Mutating a minibinder against a Dyadobacter DUF5655 domain-containing protein

Target, the DUF5655 domain-containing protein from Dyadobacter: MKKSKSAPSIKPMQKGYDSQISKLAKEIKVYAEEDHLKGKSDEVTELYESFRNAIQNLDPDIEIKPQKMVIGFTHRGKIFADVLVLKSELKCWINLKWGVLDDPKHISRDVSNVGTWGNGDYEIRVSDTKNLEYTMSLVKQALTN

Starting binder: PPPPPPDPALAQYRFSREELDALAAGGRAAAEEYARDVFVDPEDQRGFTRGLLYVVEQDRRRQ

Computed backbone of the complex, before any changes:
Amino acid sequence: MKKSKSAPSIKPMQKGYDSQISKLAKEIKVYAEEDHLKGKSDEVTELYESFRNAIQNLDPDIEIKPQKMVIGFTHRGKIFADVLVLKSELKCWINLKWGVLDDPKHISRDVSNVGTWGNGDYEIRVSDTKNLEYTMSLVKQALTN
Amino acid sequence: PPPPPPDPALAQYRFSREELDALAAGGRAAAEEYARDVFVDPEDQRGFTRGLLYVVEQDRRRQ
Repeated sequence: MKKSKSAPSIKPMQKGYDSQISKLAKEIKVYAEEDHLKGKSDEVTELYESFRNAIQNLDPDIEIKPQKMVIGFTHRGKIFADVLVLKSELKCWINLKWGVLDDPKHISRDVSNVGTWGNGDYEIRVSDTKNLEYTMSLVKQALTN
Repeated sequence: PPPPPPDPALAQYRFSREELDALAAGGRAAAEEYARDVFVDPEDQRGFTRGLLYVVEQDRRRQ
């Protein structure tokens, strides 16, 4: 049963009422984490969930804002990171201006000067959890900015 | 200022130089492969492919 609505933030309702809310949400084009994970392998799904949980553990006020193409992470209404779930890895944009991030292991890429759209000047590719604590030290820097 | 991309969702992305170079070299086929990696829905795949090709062309014109 992989098509369930995974994150209703609204108080659970009766079965028939939940169906009506689901229909309205699709009409308004509301996106869920499930929309990004549909069709993805168990491996990358587990990777995403580990990454998400690590981000949420950085601060109790962090909220997940799934959008059409990325999953946004907000802190007090401000997006500080965006995550894209690919076939076998994740991409994460850290919402900092180029030059601000302290990345001594140099795992992030400069995306400030290619195109003129989007958030954040740093991109990280994440294919496993081996470097998760260090990666979170980078993401955390965007929370305070 | 550059015009907005044809797909508003691309406004949330920044591409690396490596990615844009690869898309430019591989053309439509590379853009379609990238779109399949991101989306399951064929309509979304087609829209994203068009947006990727647009971004590549804008980048080419700036060089």

All structures and effects on binding described here were predicted by computation, not measured.

1. The first mutant carried V38D, in the binder's third helix, where Val38 had rested against the target's Leu84. It underperformed the starting design in silico. No reliable bound pose emerged, probably because a charged carboxylate is costly to bury against a leucine. Val38 was kept.

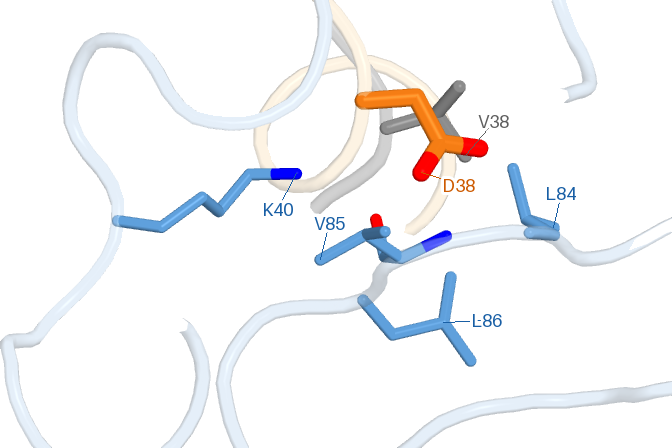
V38D overlaid on the earlier design's pose, with the old side chain in gray, the new one in orange and target residues Lys40, Leu84, Val85 and Leu86 in blue. Throughout, dashed lines are the polar contacts of just the one model drawn; some don't hold up in repeat predictions, and the text doesn't count them.

2. Q12L replaced a first-helix glutamine that hydrogen-bonded to the target's Gln67 and lay against both Gln67 and Val70. The mutation was predicted to be harmless but brought no gain, and was not adopted. Leu12 retained only the Val70 contact, while the binder's Arg14 lost its contacts with the target's Trp117 and Gly118. The hydrogen bond to Gln67 seemed dispensable.

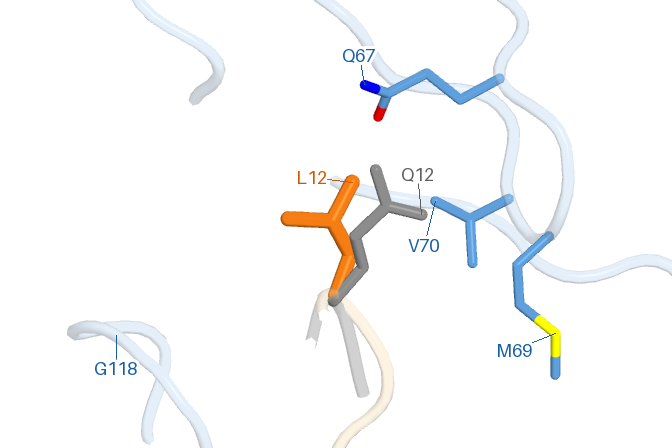
Q12L with target residues Gln67, Met69, Val70 and Gly118.

3. In the fourth helix, Y54P removed a tyrosine that leaned on the target's Trp117. This was predicted to be harmful, so Tyr54 stayed. The mutant could not be placed on the target with confidence. Proline lacks the aromatic ring and cannot donate a helical backbone hydrogen bond, so lost packing or a distorted helix could have been responsible.

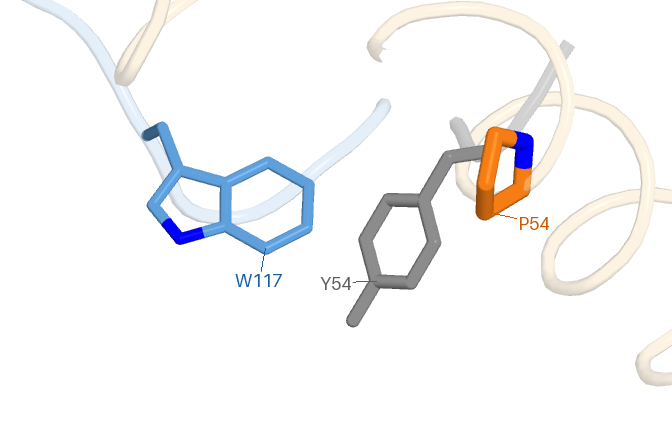
Y54P laid onto the earlier design's pose, beside the target's Trp117.

4. Y13W enlarged a loop residue that sat against the target's Met69, Leu84 and Trp93. The mutant underperformed in silico and was dropped. Its pose was uncertain. Although tryptophan suits hydrophobic surroundings, its double ring may have been too bulky for this site.

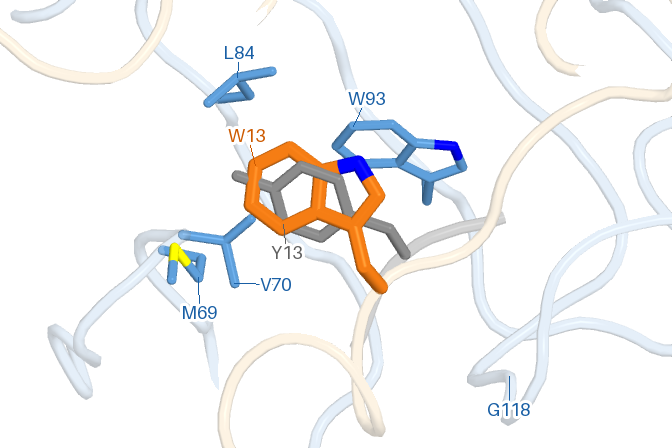
Y13W among target residues Met69, Val70, Leu84, Trp93 and Gly118.

5. A11R altered a first-helix alanine whose backbone hydrogen-bonded to that of the target's Gly118. The mutant outperformed the starting design in silico and became the best design so far. Arg11 kept the backbone bond and added no contact of its own. Elsewhere, the binder's Arg14 gained packing against the target's Trp93, and its Val40 against the target's Gly39, which suggested an indirect benefit through how the binder was seated.

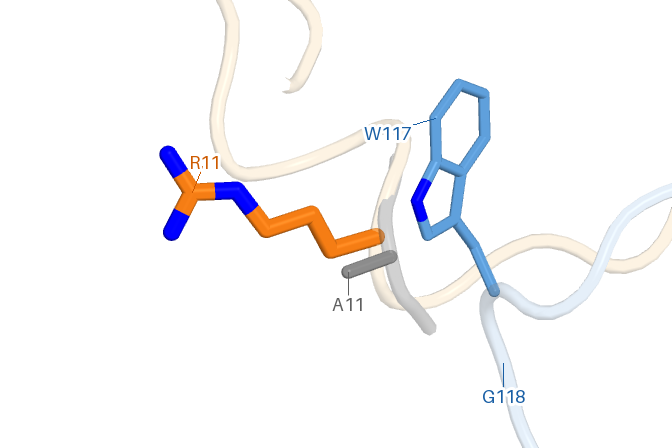
A11R next to the target's Trp117 and Gly118.

6. R50E reversed the charge of a fourth-helix residue that had no consistent contact with the target. It was predicted to be helpful and joined A11R in the best design so far. Glu50 made no lasting contact either, so the contacts did not explain the gain. An effect on overall charge or on the binder's own fold was possible.

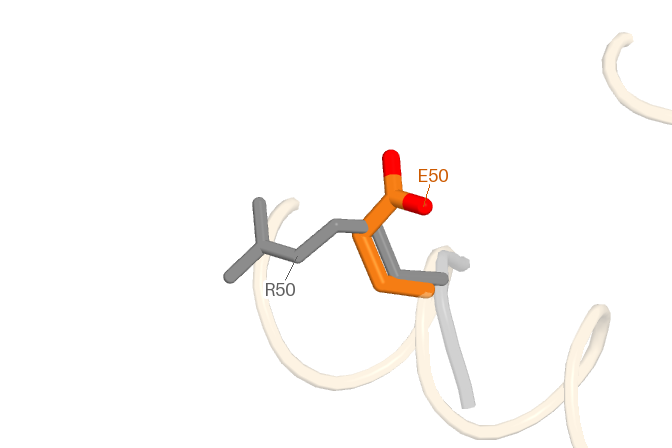
R50E, with no target residue near enough to be drawn.

7. This mutant combined E19I and D44V. Glu19, in the second helix, had formed a salt bridge with the target's Lys91 while lying near its like-charged Glu123. Asp44, in the fourth helix, had paired with the target's Lys68. The combination was predicted to be very harmful and was discarded. No trustworthy pose remained. Replacing two charge partners of lysines with hydrophobic groups was a plausible cause, but this mutant could not apportion the damage.

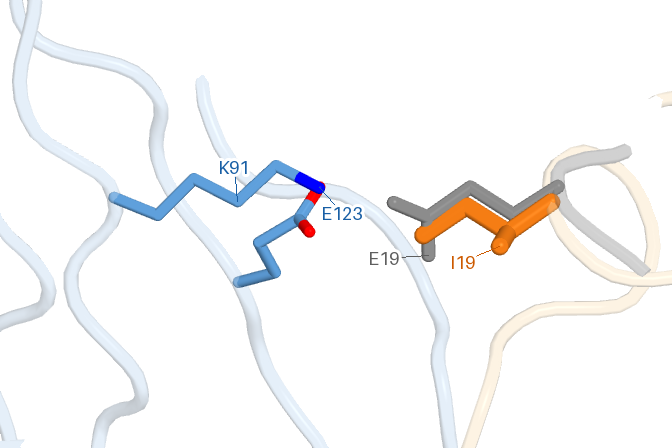
E19I superimposed on the earlier design's pose, with the target's Lys91 and Glu123.

8. D37H changed a third-helix aspartate that touched the target's Leu86 and hydrogen-bonded to the backbone of its Lys87. In silico, the mutant fell far short of the best design so far, and Asp37 was retained. The bound arrangement was no longer well defined. A compact carboxylate is a good acceptor for a backbone amide, and the larger imidazole probably could not reproduce that geometry.

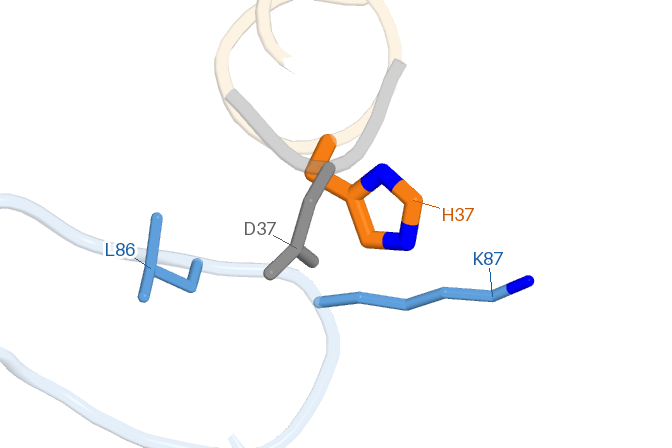
D37H beside the target's Leu86 and Lys87.

9. L10F put an aromatic ring in the first helix, where Leu10 had made no regular contact with the target. The mutant outperformed the best design so far in silico and replaced it. Phe10 packed against the target's Lys68 and Met69. The binder's Pro6 and Arg11 also picked up contacts with the target's Trp117, and its Gln12 with Met69. The ring likely reached nonpolar surface, on the methionine and the lysine's hydrocarbon stem, that leucine had left uncovered.

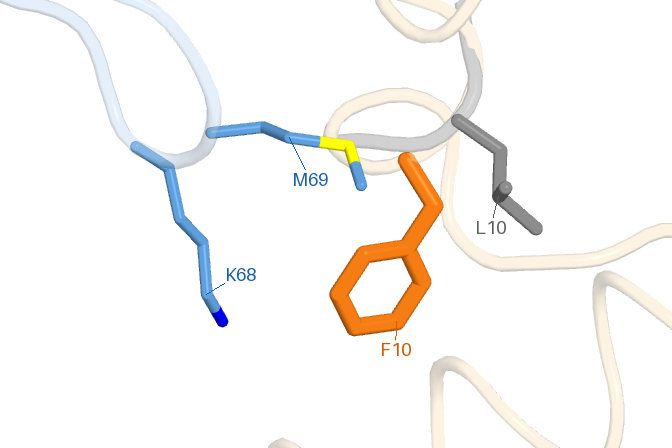
L10F with the target's Lys68 and Met69.

10. R14N and R36Q were introduced together. Arg14, in a binder loop, had packed against the target's Trp93, Val111 and Gly118 and formed a salt bridge with Asp121. It had also hydrogen-bonded to the backbones of Val111, Trp117 and Gly120, and through its own backbone to Trp93. Arg36, in the third helix, had only grazed the target's Lys87. The double mutant underperformed badly in silico and was set aside. It had no dependable pose. Loss of the Arg14 network was the likelier cause, though the two mutations were not separated here.

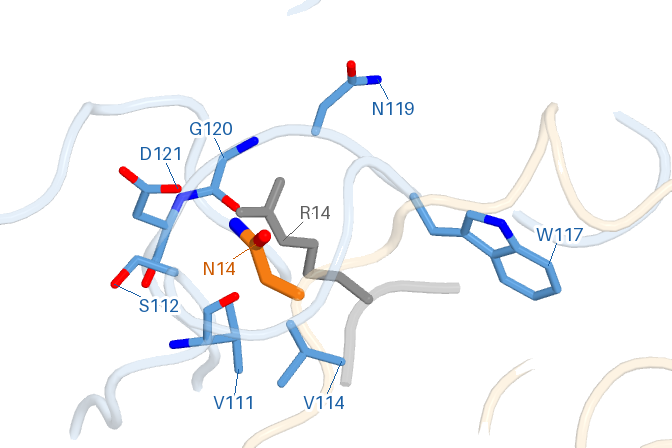
R14N placed on the earlier design's pose, near target residues including Val111, Trp117, Gly120 and Asp121.

11. P6L and F48Y altered a loop proline that touched the target's Trp117 and a fourth-helix phenylalanine that touched its Met69. Together they were predicted to be harmful, and neither was kept. Both new residues retained those partners, but the surroundings shifted. The binder's Tyr13 gained contacts with the target's Val70, Asp82 and Gly118, while Ala9 left the target's Lys68, and the hydrogen bonds from Arg11 to Gly118 and from Gln12 to Gln67 disappeared. A freer loop or an added hydroxyl beside methionine might have unsettled the fit, but neither mutation was tested alone.

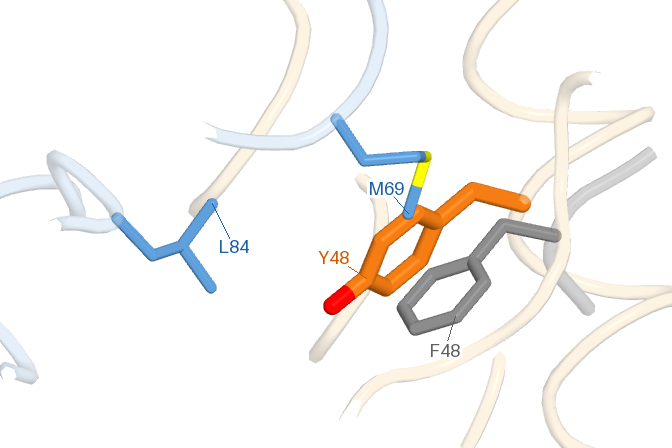
F48Y near the target's Met69 and Leu84.

12. V40S made a binder loop position polar where valine had lain against the target's Gly39. The predicted effect was neutral, and Val40 stayed. Ser40 only brushed the target's Lys38. The binder's Asp7 gained a salt bridge with the target's Lys68, while Arg11 lost its bond to Gly118 and Gln12 lost contacts with Gln67 and Met69. These shifts may have balanced out, with valine's own packing counting for little.

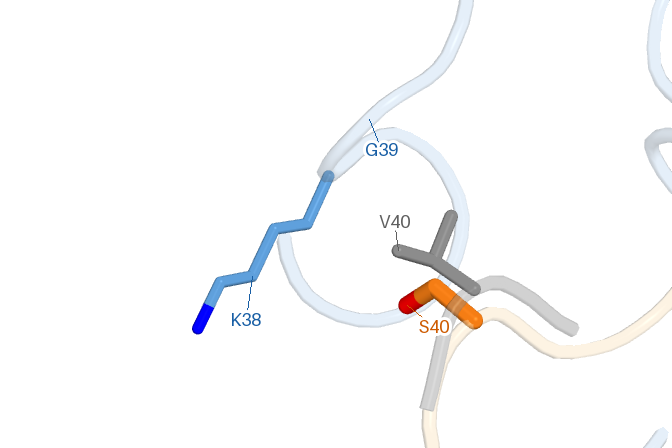
V40S alongside the target's Lys38 and Gly39.

13. R14H changed only the arginine that bridged to the target's Asp121 and engaged Trp93, Val111 and the stretch from Trp117 to Gly120. The mutation was predicted to be severely harmful and was rejected. No convincing complex was obtained. Histidine, like asparagine, lacks arginine's reach, dependable positive charge and array of hydrogen-bond donors, which probably all mattered here. Replacing Arg14 was by itself enough to cause a large predicted loss.

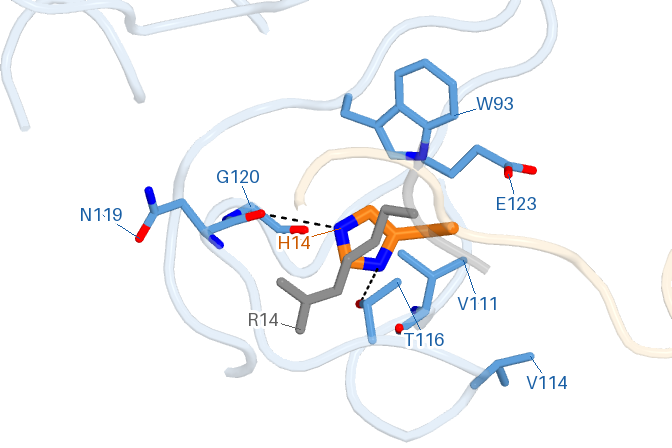
R14H with target residues including Trp93, Val111, Val114, Gly120 and Glu123.

14. E18R reversed a second-helix charge that had formed a salt bridge with the target's Arg109. The mutant underperformed in silico, leaving Glu18 in place. Arg18 sat close to Arg109, and the binder's Ser16 lost its contact with that same residue. Turning attraction into repulsion was the likely reason.

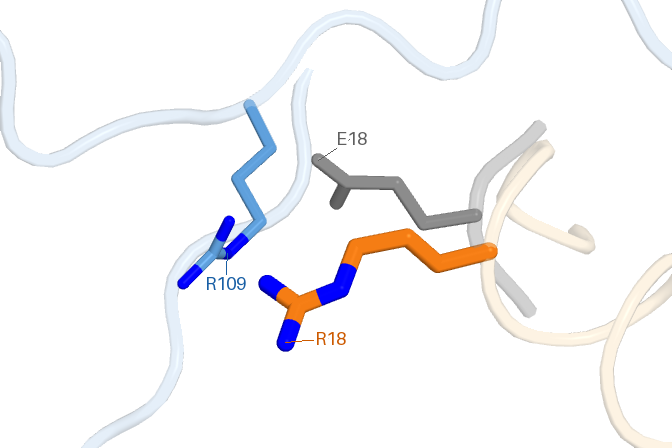
E18R and the target's Arg109.

15. D44N removed the charge from the aspartate paired with the target's Lys68. This was predicted to be harmless, though with no advantage it was not carried forward. Asn44 barely reached the lysine. The binder's Gln12 also lost a hydrogen bond to the backbone of the target's Val70, and Phe15 lost contact with Trp117. The salt bridge appeared optional, at least with a similarly sized polar replacement.

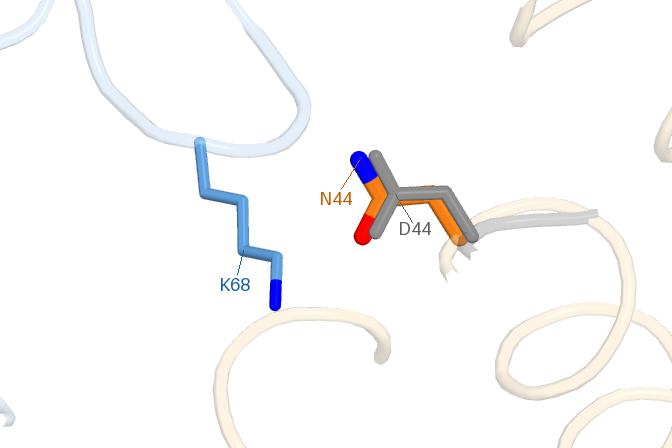
D44N near the target's Lys68.

16. R11V replaced the arginine that by then lay against the target's Trp117 and shared a backbone hydrogen bond with Gly118. The mutant underperformed by a wide margin in silico, so Arg11 remained. Val11 still touched Trp117 but lacked the backbone bond. The binder's Pro6 lost its Trp117 contact, and Gln12 lost hydrogen bonds to the target's Gln67 and Met69. Alanine and arginine both favor helices, whereas branched valine may have distorted this segment. The missing Gly118 bond was an incomplete explanation, since V40S had lost it without penalty.

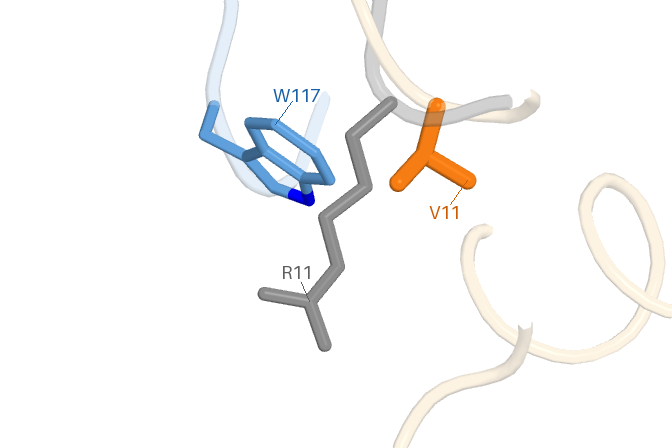
R11V against the target's Trp117.

17. E19Y substituted a glutamate that now formed salt bridges with both Lys91 and Arg109 of the target, still close to its Glu123. A strongly harmful effect was predicted, and the mutation was abandoned. The mutant had no credible pose. The two attractions apparently outweighed any repulsion from Glu123. Together with the tolerance for D44N, this pointed to E19I as a source of damage in the seventh mutant, without clearing D44V.

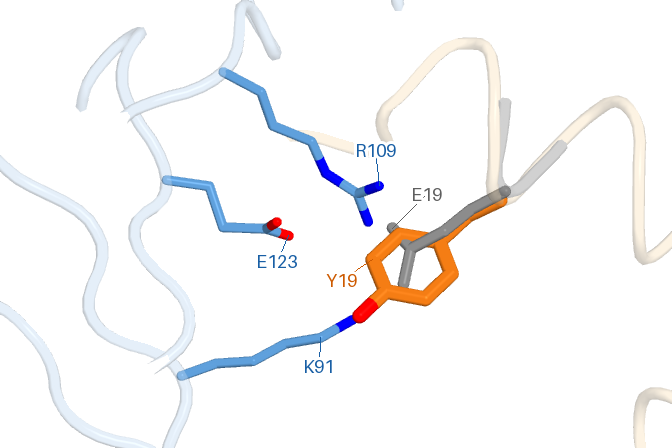
E19Y overlaid on the earlier design's pose, with the target's Lys91, Arg109 and Glu123.

18. G51Y and D59E both fell in the fourth helix. Gly51 had just skimmed the target's Trp117, and Asp59 had no persistent target contact. The pair was predicted to be helpful, and both entered the best design so far. Tyr51 made no stable contact, and Glu59 only lightly touched the target's Asn113, Val114 and Gly115. Elsewhere, the binder's Asp7 gained a salt bridge with the target's Lys68, Arg14 gained one with Asp82, and Glu19 packed against Arg109. The contacts of Pro6 with Trp117, Arg11 with Gly118 and Gln12 with Gln67 were lost or reduced. Both new residues favor helices more than the old ones, so a steadier helix may have reseated the binder, but neither could be credited individually.

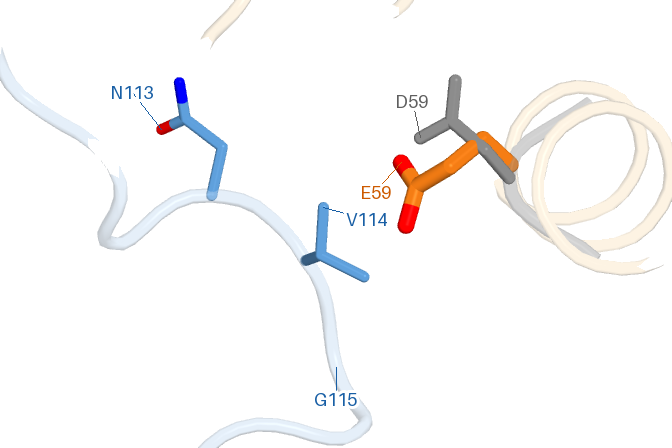
D59E with the target's Asn113, Val114 and Gly115.

19. V40N placed an amide at the loop position where valine touched the target's Gly39. It made no appreciable difference in silico and was not adopted. Asn40 hydrogen-bonded to the backbone of the target's Lys38, while the binder's Glu19 lost its packing against Arg109, and Asp37 and Val38 lost backbone hydrogen bonds to the target's Lys87 and Lys40. As with serine, the position seemed tolerant of a polar side chain.

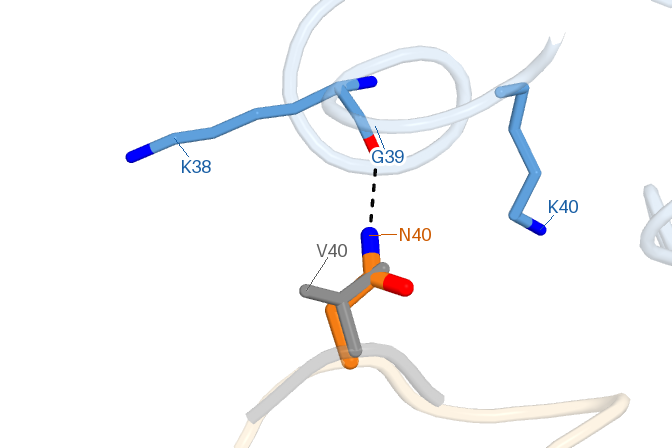
V40N beside the target's Lys38, Gly39 and Lys40.

The best design overall carried L10F, A11R, R50E, G51Y and D59E. It far outperformed the starting design in silico, and its interface was predicted with confidence.

Final binder: PPPPPPDPAFRQYRFSREELDALAAGGRAAAEEYARDVFVDPEDQRGFTEYLLYVVEQERRRQ

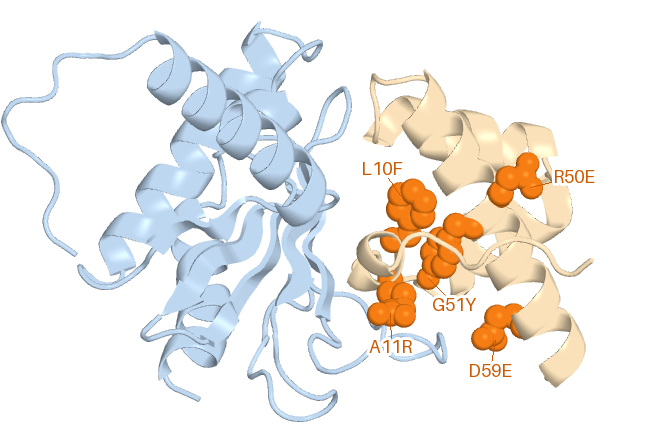
The final complex, with the target in pale blue, the binder in pale orange and side chains that differ from the start as orange spheres.

For this target, the predictions favored nonpolar cover over Met69, Leu84 and Trp93, supplied by the binder's Phe10, Tyr13, Val38, Phe39 and Phe48. Phenylalanine was preferred to leucine at position 10, but extra bulk at 13 and a negative charge at 38 were disfavored.

Around that patch, the predictions favored three polar anchors on the binder: a long, positive arginine at 14, finally paired with the target's Asp82 and packed against Trp93 and Val111; a glutamate at 19 for the target's Lys91 and Arg109; and a compact aspartate at 37 for the backbone of its Lys87. Glutamate was also preferred to arginine at 18, near the target's Arg109.

Binder positions 12, 40 and 44 tolerated the single substitutions tried. Arginine at 11, glutamate at 50 and the pairing of Tyr51 with Glu59 were favored despite little direct contact in the final model. The predictions argued against replacing the anchors, putting valine at 11 or proline at 54, and combining P6L with F48Y.